Student: The target is an HPr family phosphocarrier protein from Pygmaiobacter massiliensis, and its binding site has a distinctive exposed phenylalanine.

The target sequence is: MQQFSCTLADPEGLHARPAGKLVSLACSYASVIELHKAEKTANCRRLFALLSLCVRSGEPITFTAEGEDEEAAIAALRAFVLTLS

The starting minibinder is: SAELFKMFLKYMLQILEDRKKKRKGKGKKVAEEMIREYKEYSKEILKLVKQGKYKEAFKLMEKMVSRLVRKYNFSEEYTNIINIGISEVAEDLQ

Modelled complex:
Amino acid sequence: MQQFSCTLADPEGLHARPAGKLVSLACSYASVIELHKAEKTANCRRLFALLSLCVRSGEPITFTAEGEDEEAAIAALRAFVLTLS
Amino acid sequence: SAELFKMFLKYMLQILEDRKKKRKGKGKKVAEEMIREYKEYSKEILKLVKQGKYKEAFKLMEKMVSRLVRKYNFSEEYTNIINIGISEVAEDLQ
Repeated sequence: MQQFSCTLADPEGLHARPAGKLVSLACSYASVIELHKAEKTANCRRLFALLSLCVRSGEPITFTAEGEDEEAAIAALRAFVLTLS
Repeated sequence: SAELFKMFLKYMLQILEDRKKKRKGKGKKVAEEMIREYKEYSKEILKLVKQGKYKEAFKLMEKMVSRLVRKYNFSEEYTNIINIGISEVAEDLQ
């Protein structure tokens, strides 16, 4: 299992456009990718679960990836987060 | 199931508003027309959802997306993220 902790700089947080792009990214990897905010978790292949987390700008979050391509998935998630500013 | 239709419509509106923000001049006025068209479809979709006509609501939702994507020439990026939402509603209807 690989993981990556961050905050989102986008003032709108994980709103519709980045959430949709995250789902697309997650679907391109074999690994199970989850987003954790506090005690809540959402599978990154499930759009409405992600939106329901209501991730705001500056909130600490953690991505986890587990599977055959978990290292590549985490690297892609790091790059994806950098595009959100 | 009714909740997912409402969530998709909110998600779709946010995508359309984001697309409008990227437009300038007369392109922004065209995007405002796009959003007015969307709101008319949204009313009819929600009416069908309230009546429990989920399959009909979904068909109208697909029709709306197809027409807006064609009429306003959506990019591949916007089309892809909209279709992700459609697919999730479709799976819920199964």

How do they meet?

Tutor: That phenylalanine, target F48, lies against L4, M7, F8 and Y11 of binder helix 1, and E88 of binder helix 4. Nearby, target R17 forms salt bridges with binder D18 and E77. All structures and binding effects here come from computation, not experiment. Each variant builds on the incumbent, the best design so far.

Student: How does M7R+I86K change binding?

Tutor: It boosts predicted binding and becomes the incumbent. Binder R7 rests against target F48 as methionine did, plausibly using its long hydrocarbon stem, while position 86 stays off the interface. Binder N80 gains a hydrogen bond to target S24, and binder F8 eases away from F48. Neither substitution can take sole credit.

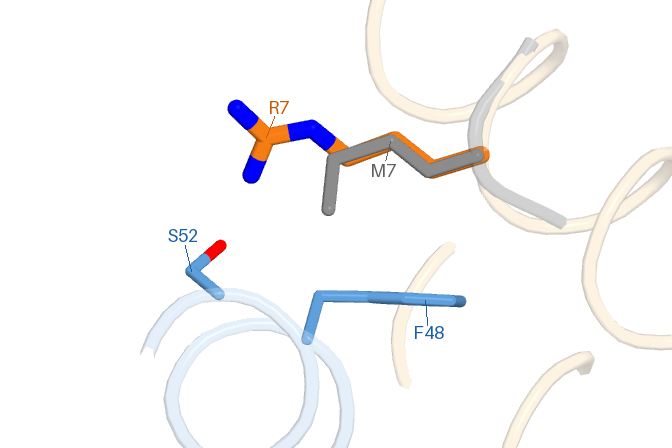
M7R near target F48 and S52, with the old side chain gray, the new one orange and target residues blue. In every panel, a dashed line is a polar contact in that particular model; some don't hold up in repeat predictions, and the text doesn't count them.

Student: Does F8Y+D18V+N80F outperform the incumbent?

Tutor: No, it is predicted to underperform badly. Binder Y8 reaches target F48, but valine cannot keep D18's salt bridge to target R17, and F80 leans on target S24 without hydrogen bonding. Trading polar partners for greasy ones may be the cost.

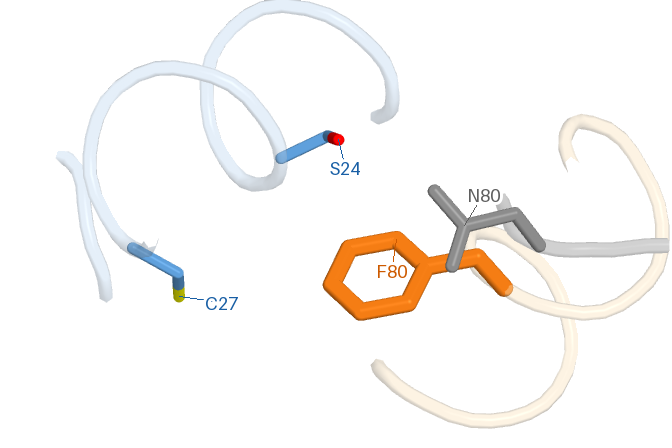
N80F beside target S24 and C27.

Student: Does R7V+E88F bind less well than the incumbent?

Tutor: Yes, far less well in the prediction, which finds no reliable binding arrangement. Binder E88 normally lies against target R46, L47 and F48, hydrogen bonding to the backbone of L47 and F48. Phenylalanine's side chain cannot do that, though shortening binder R7 may also matter.

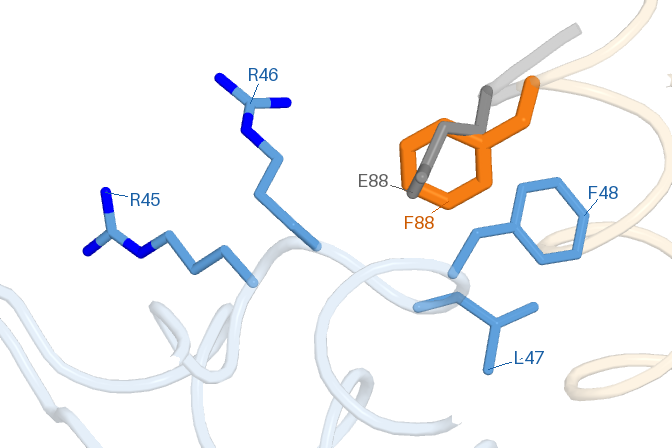
E88F with target R45, R46, L47 and F48.

Student: Should I expect F8L+D18A+E88D to leave binding intact?

Tutor: Expect a large change for the worse, with no trustworthy placement of the binder. Aspartate keeps E88's charge but may be too short to reach the target backbone. Alanine also removes the acid that paired with target R17, so the blame is uncertain.

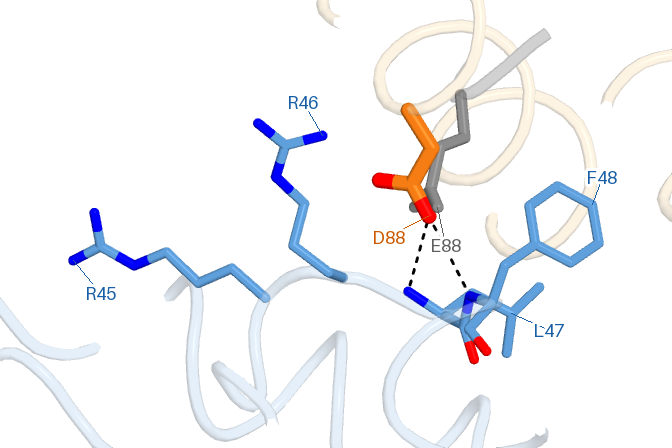
E88D with target R45, R46, L47 and F48.

Student: In the model, does K22R+V69A+Y78D tighten or loosen the complex?

Tutor: It tightens the modelled complex, and all three substitutions carry forward. Binder Y78 merely rested against target R17, whereas D78 forms a salt bridge with it. That is the likeliest explanation, though it is not isolated. Binder position 22 remains a positive charge near R17, and position 69 stays off the interface.

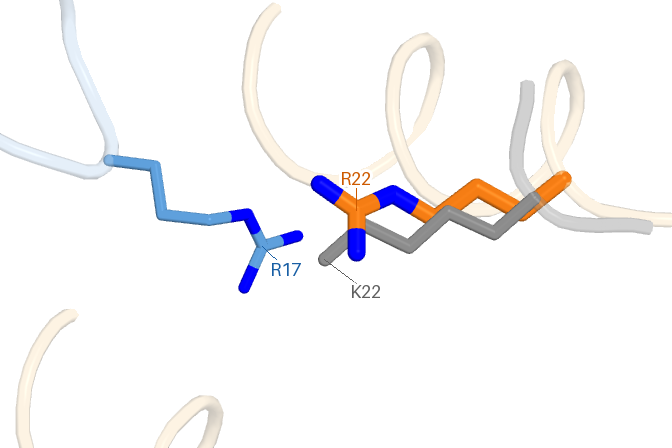
K22R near target R17.

Student: How does K24I+V49A+S87N alter the interaction?

Tutor: The predicted strength is essentially unaltered, so the incumbent stays. None of these binder positions holds a steady contact, before or after. Binder E88 and D92 gain salt bridges to target R46 while binder L4 leaves target F48, with no net benefit.

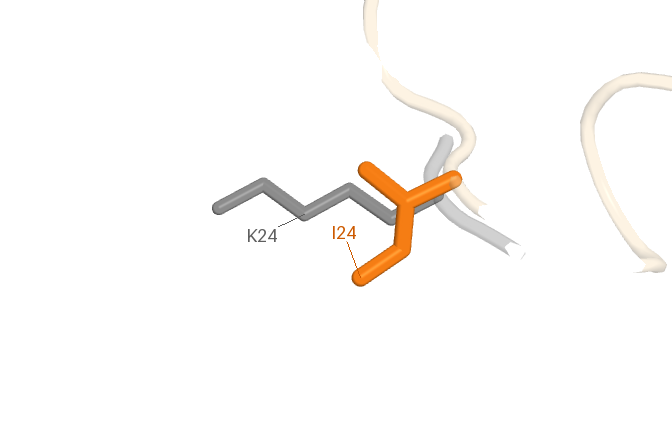
K24I, with no target residue close enough to draw.

Student: What does F74L+I81L do to binding?

Tutor: It leaves predicted binding about as is. Binder L81 covers target R17, G20 and K21 just as isoleucine did, and position 74 stays clear of the target. Binder I15 settles against target A16 and R17, while binder N80 loses its hydrogen bond.

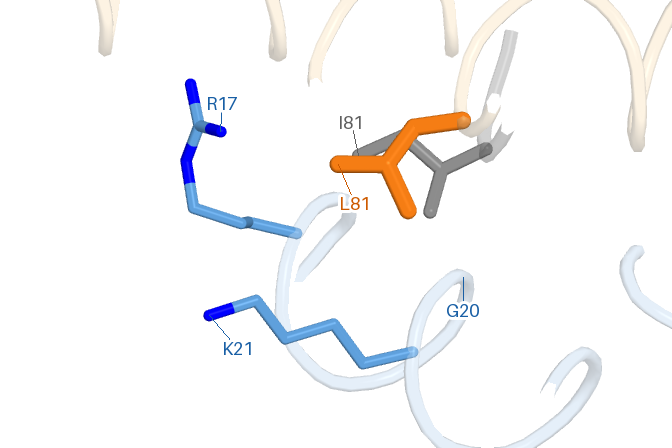
I81L against target R17, G20 and K21.

Student: Does K28R+F74L+I81L outperform the incumbent?

Tutor: No, they are predicted to perform alike. Binder position 28 makes no steady contact with either side chain, and L81 keeps the same neighbors. The salt bridge from binder K21 to target E12 disappears, suggesting it is dispensable.

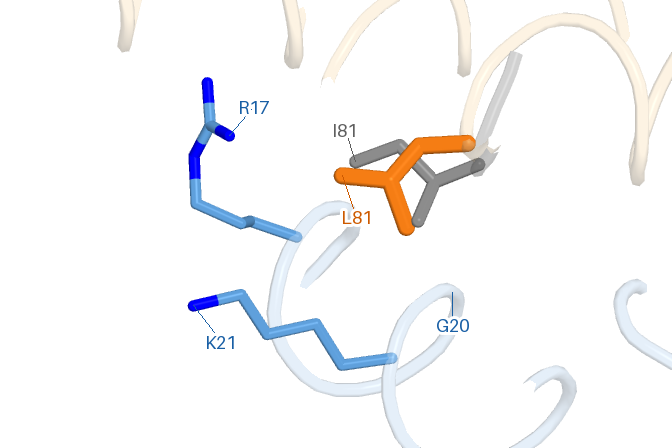
I81L with target R17, G20 and K21.

Student: Does R19A+I81L bind less well?

Tutor: No, about as well in the model, and the incumbent remains. Binder position 19 only grazes target R17, as arginine or alanine. Leucine again stands in for isoleucine, and again N80's hydrogen bond goes without evident cost.

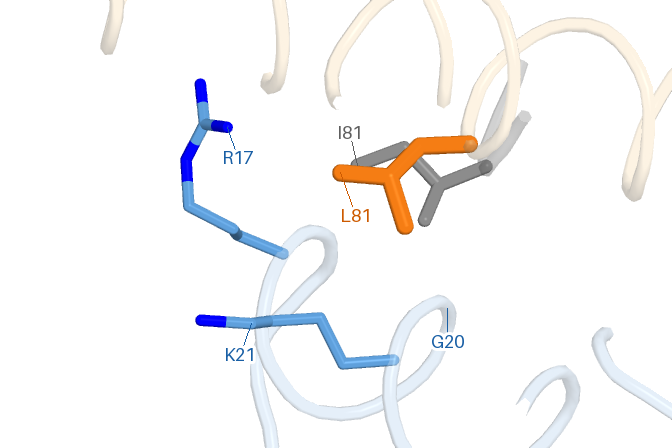
I81L next to target R17, G20 and K21.

Student: Should I expect I84Y+E88Y+E91Y to change binding?

Tutor: Yes, expect it to be much worse. Binder I84 fits against target V23, S24 and L47, but Y84 misses L47. Y88 hydrogen bonds to the target backbone at R45 and L47 instead of L47 and F48, and Y91 gives up a salt bridge to target R46. Bulky neutral rings probably suit this stretch poorly.

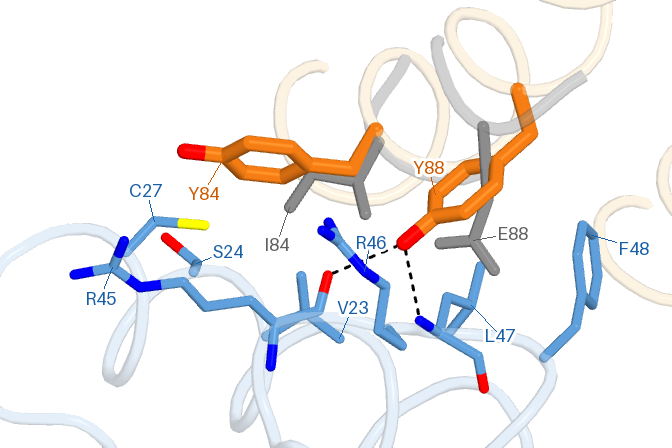
E88Y and I84Y with target V23, S24, R46, L47 and F48.

Student: Does R7K+E77M+E88L tighten or loosen the modelled complex?

Tutor: It loosens the modelled complex greatly. Binder K7 still meets target F48, but M77 forfeits salt bridges to target R17 and K21, and L88 touches target L47 and F48 without bonding to their backbone. Nonpolar contact seems a poor replacement for these glutamates.

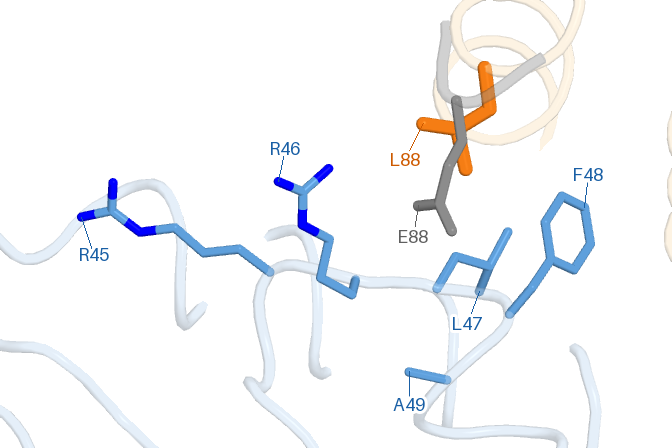
E88L beside target R46, L47 and F48.

Student: How does F8Y+Y11M+E88I alter the interaction?

Tutor: The predicted interaction is severely diminished, and no dependable arrangement emerges. Binder Y11 had spanned target A16, L47 and F48. Losing that broad ring along with E88's hydrogen bonding could undermine both helices' hold.

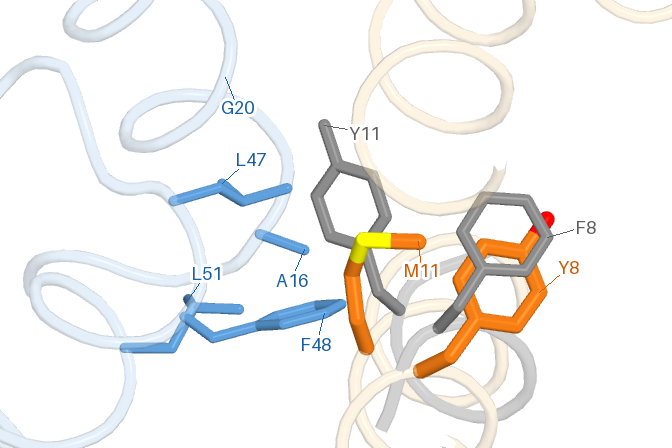
Y11M and F8Y near target A16, L47, F48 and L51.

Student: How does R19E+I84V+E88P change binding?

Tutor: It erodes predicted binding sharply, leaving the binder's placement uncertain. Proline cannot reproduce E88's hydrogen bonds and may distort helix 4, while valine offers less to the target patch that I84 covered.

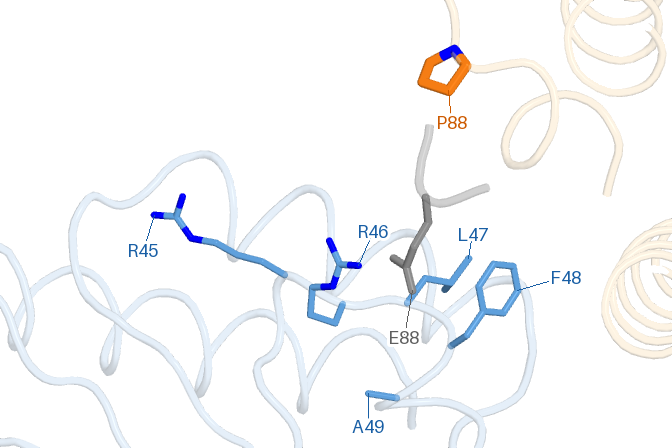
E88P, laid onto the earlier design's pose, with target R46, L47 and F48.

Student: Does R22L+I81V+E88Q outperform the incumbent?

Tutor: No, it is predicted to underperform. Binder L22 removes a like charge near target R17, but the smaller V81 no longer reaches R17. Q88 bonds to the target backbone at R45 and L47, losing the bond to F48. Glutamine has glutamate's shape, so the missing charge may matter.

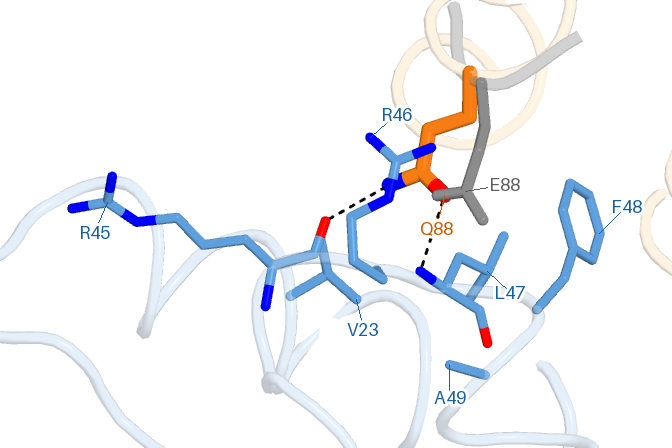
E88Q with target R45, R46, L47 and F48.

Student: Does Y11E+R22H+E77A bind less well?

Tutor: Yes, much less well by prediction. Binder E11 abandons target A16, L47 and F48 and touches only L51; a charge presumably suits that nonpolar patch badly. Binder A77 and H22 make no steady contact, and binder D18 also loses its bridge to target R17.

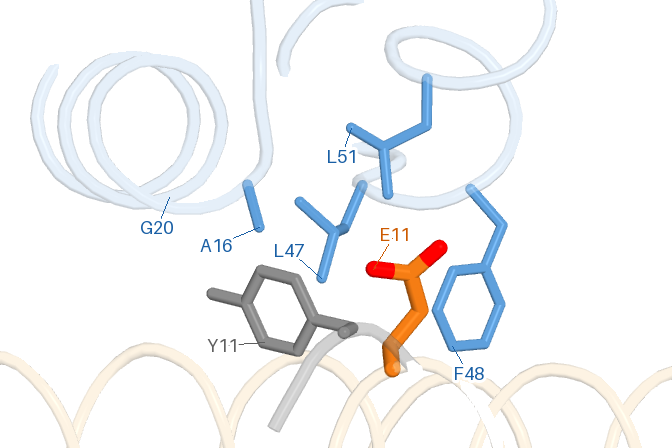
Y11E near target A16, L47, F48 and L51.

Student: Should I expect R7E+E77K+N80F to leave binding intact?

Tutor: No, expect a large loss. Binder E7 still lies against target F48, and F80 against target S24. K77, however, puts a positive charge where an acid paired with target R17 and K21, and it loses contact, plausibly through repulsion. Binder I81 comes away from those residues too.

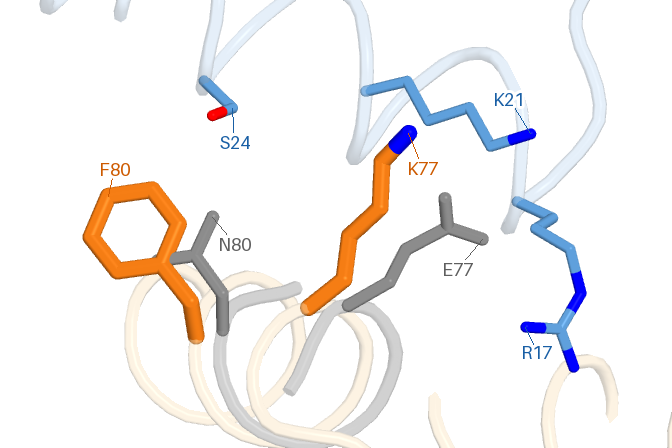
E77K and N80F with target R17, K21 and S24.

Student: Does I15M+N80L tighten or loosen the modelled complex?

Tutor: It loosens the modelled complex considerably. Binder position 15 loses its faint touch on target A16 and R17, and L80 only brushes target S24 and C27. Binder E77 trades its bridge to R17 for a hydrogen bond to S24. N80's own bond was expendable with I81L, so this wider shift may be the problem.

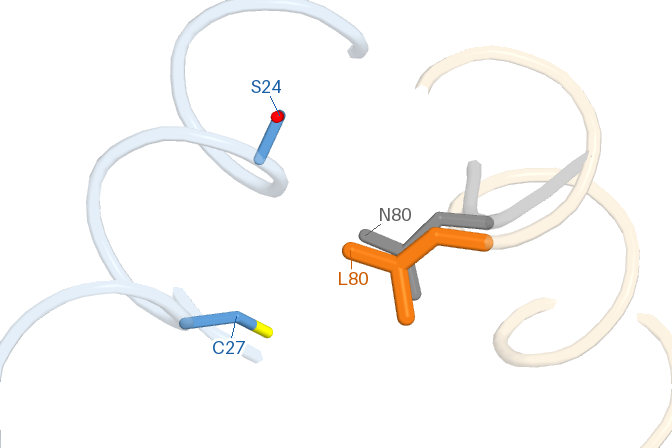
N80L near target S24 and C27, with the old binder laid onto the new pose.

Student: How does L46M+R67Y alter the interaction?

Tutor: The predicted interaction is practically unaltered. These positions, on binder helices 2 and 3, have no steady target contact either way, and the incumbent stays.

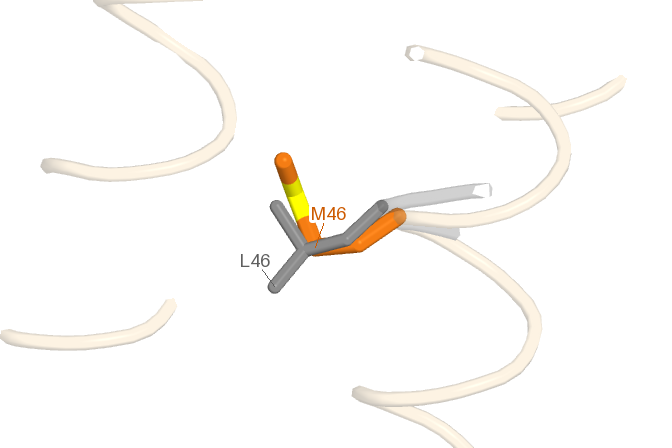
L46M, with no target residue close enough to draw.

Student: How does Q14Y+R19Y change binding?

Tutor: It erodes predicted binding. Binder Y14 meets target A16 as glutamine did, and position 19 still only skims target R17. The contacts do not explain the loss.

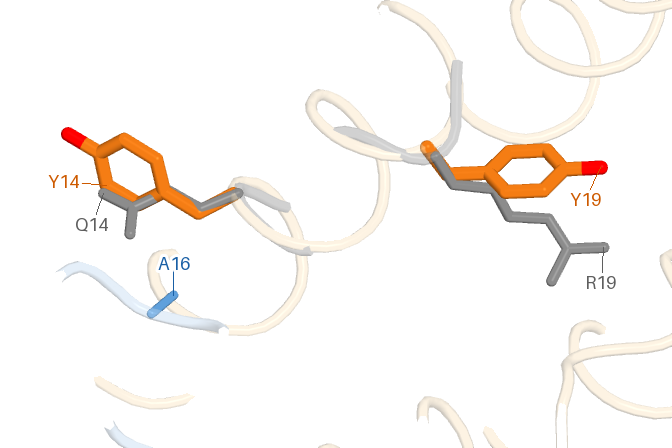
Q14Y and R19Y near target A16.

Student: Which design is best overall?

Tutor: The one carrying M7R+K22R+V69A+Y78D+I86K, which is predicted to bind better than the start and has a confidently modelled interface.

Its sequence is: SAELFKRFLKYMLQILEDRKKRRKGKGKKVAEEMIREYKEYSKEILKLVKQGKYKEAFKLMEKMVSRLARKYNFSEEDTNIINIGKSEVAEDLQ

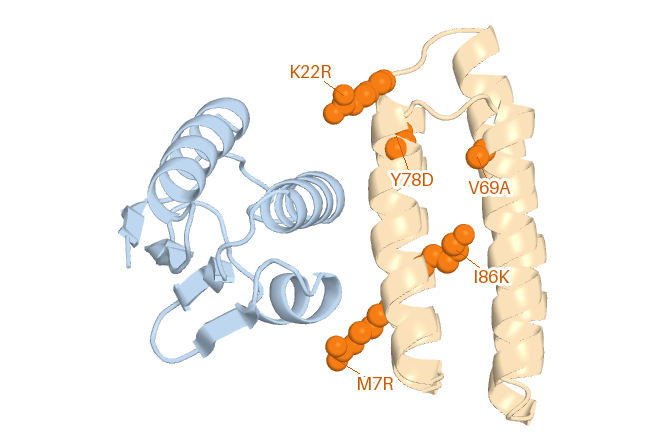
The final complex, with the target pale blue, the binder pale orange and side chains that differ from the start as orange spheres.

Student: So what does this target want from a binder?

Tutor: The predictions favor nonpolar cover for its hydrophobic patch and acids for its basic residues. On binder helix 1, that means L4 and a long side chain such as R7 against target F48, and the ring of Y11 across target A16, L47 and F48. On helix 4, they favor isoleucine or leucine at 81 over target G20, and I84 against target V23 and L47.

Binder D18, E77 and D78 surround target R17, with E77 also reaching target K21, while binder E91 pairs with target R46. Binder E88 holds the target backbone at L47 and F48, and every variant replacing it fares worse, even with aspartate or glutamine.

The predictions argue against removing or reversing the charge at binder position 77, giving up the ring at 11, and putting large hydrophobic residues at 80 or tyrosines at 14 and 19 together. These substitutions all come in combinations, so each single-position preference remains an inference.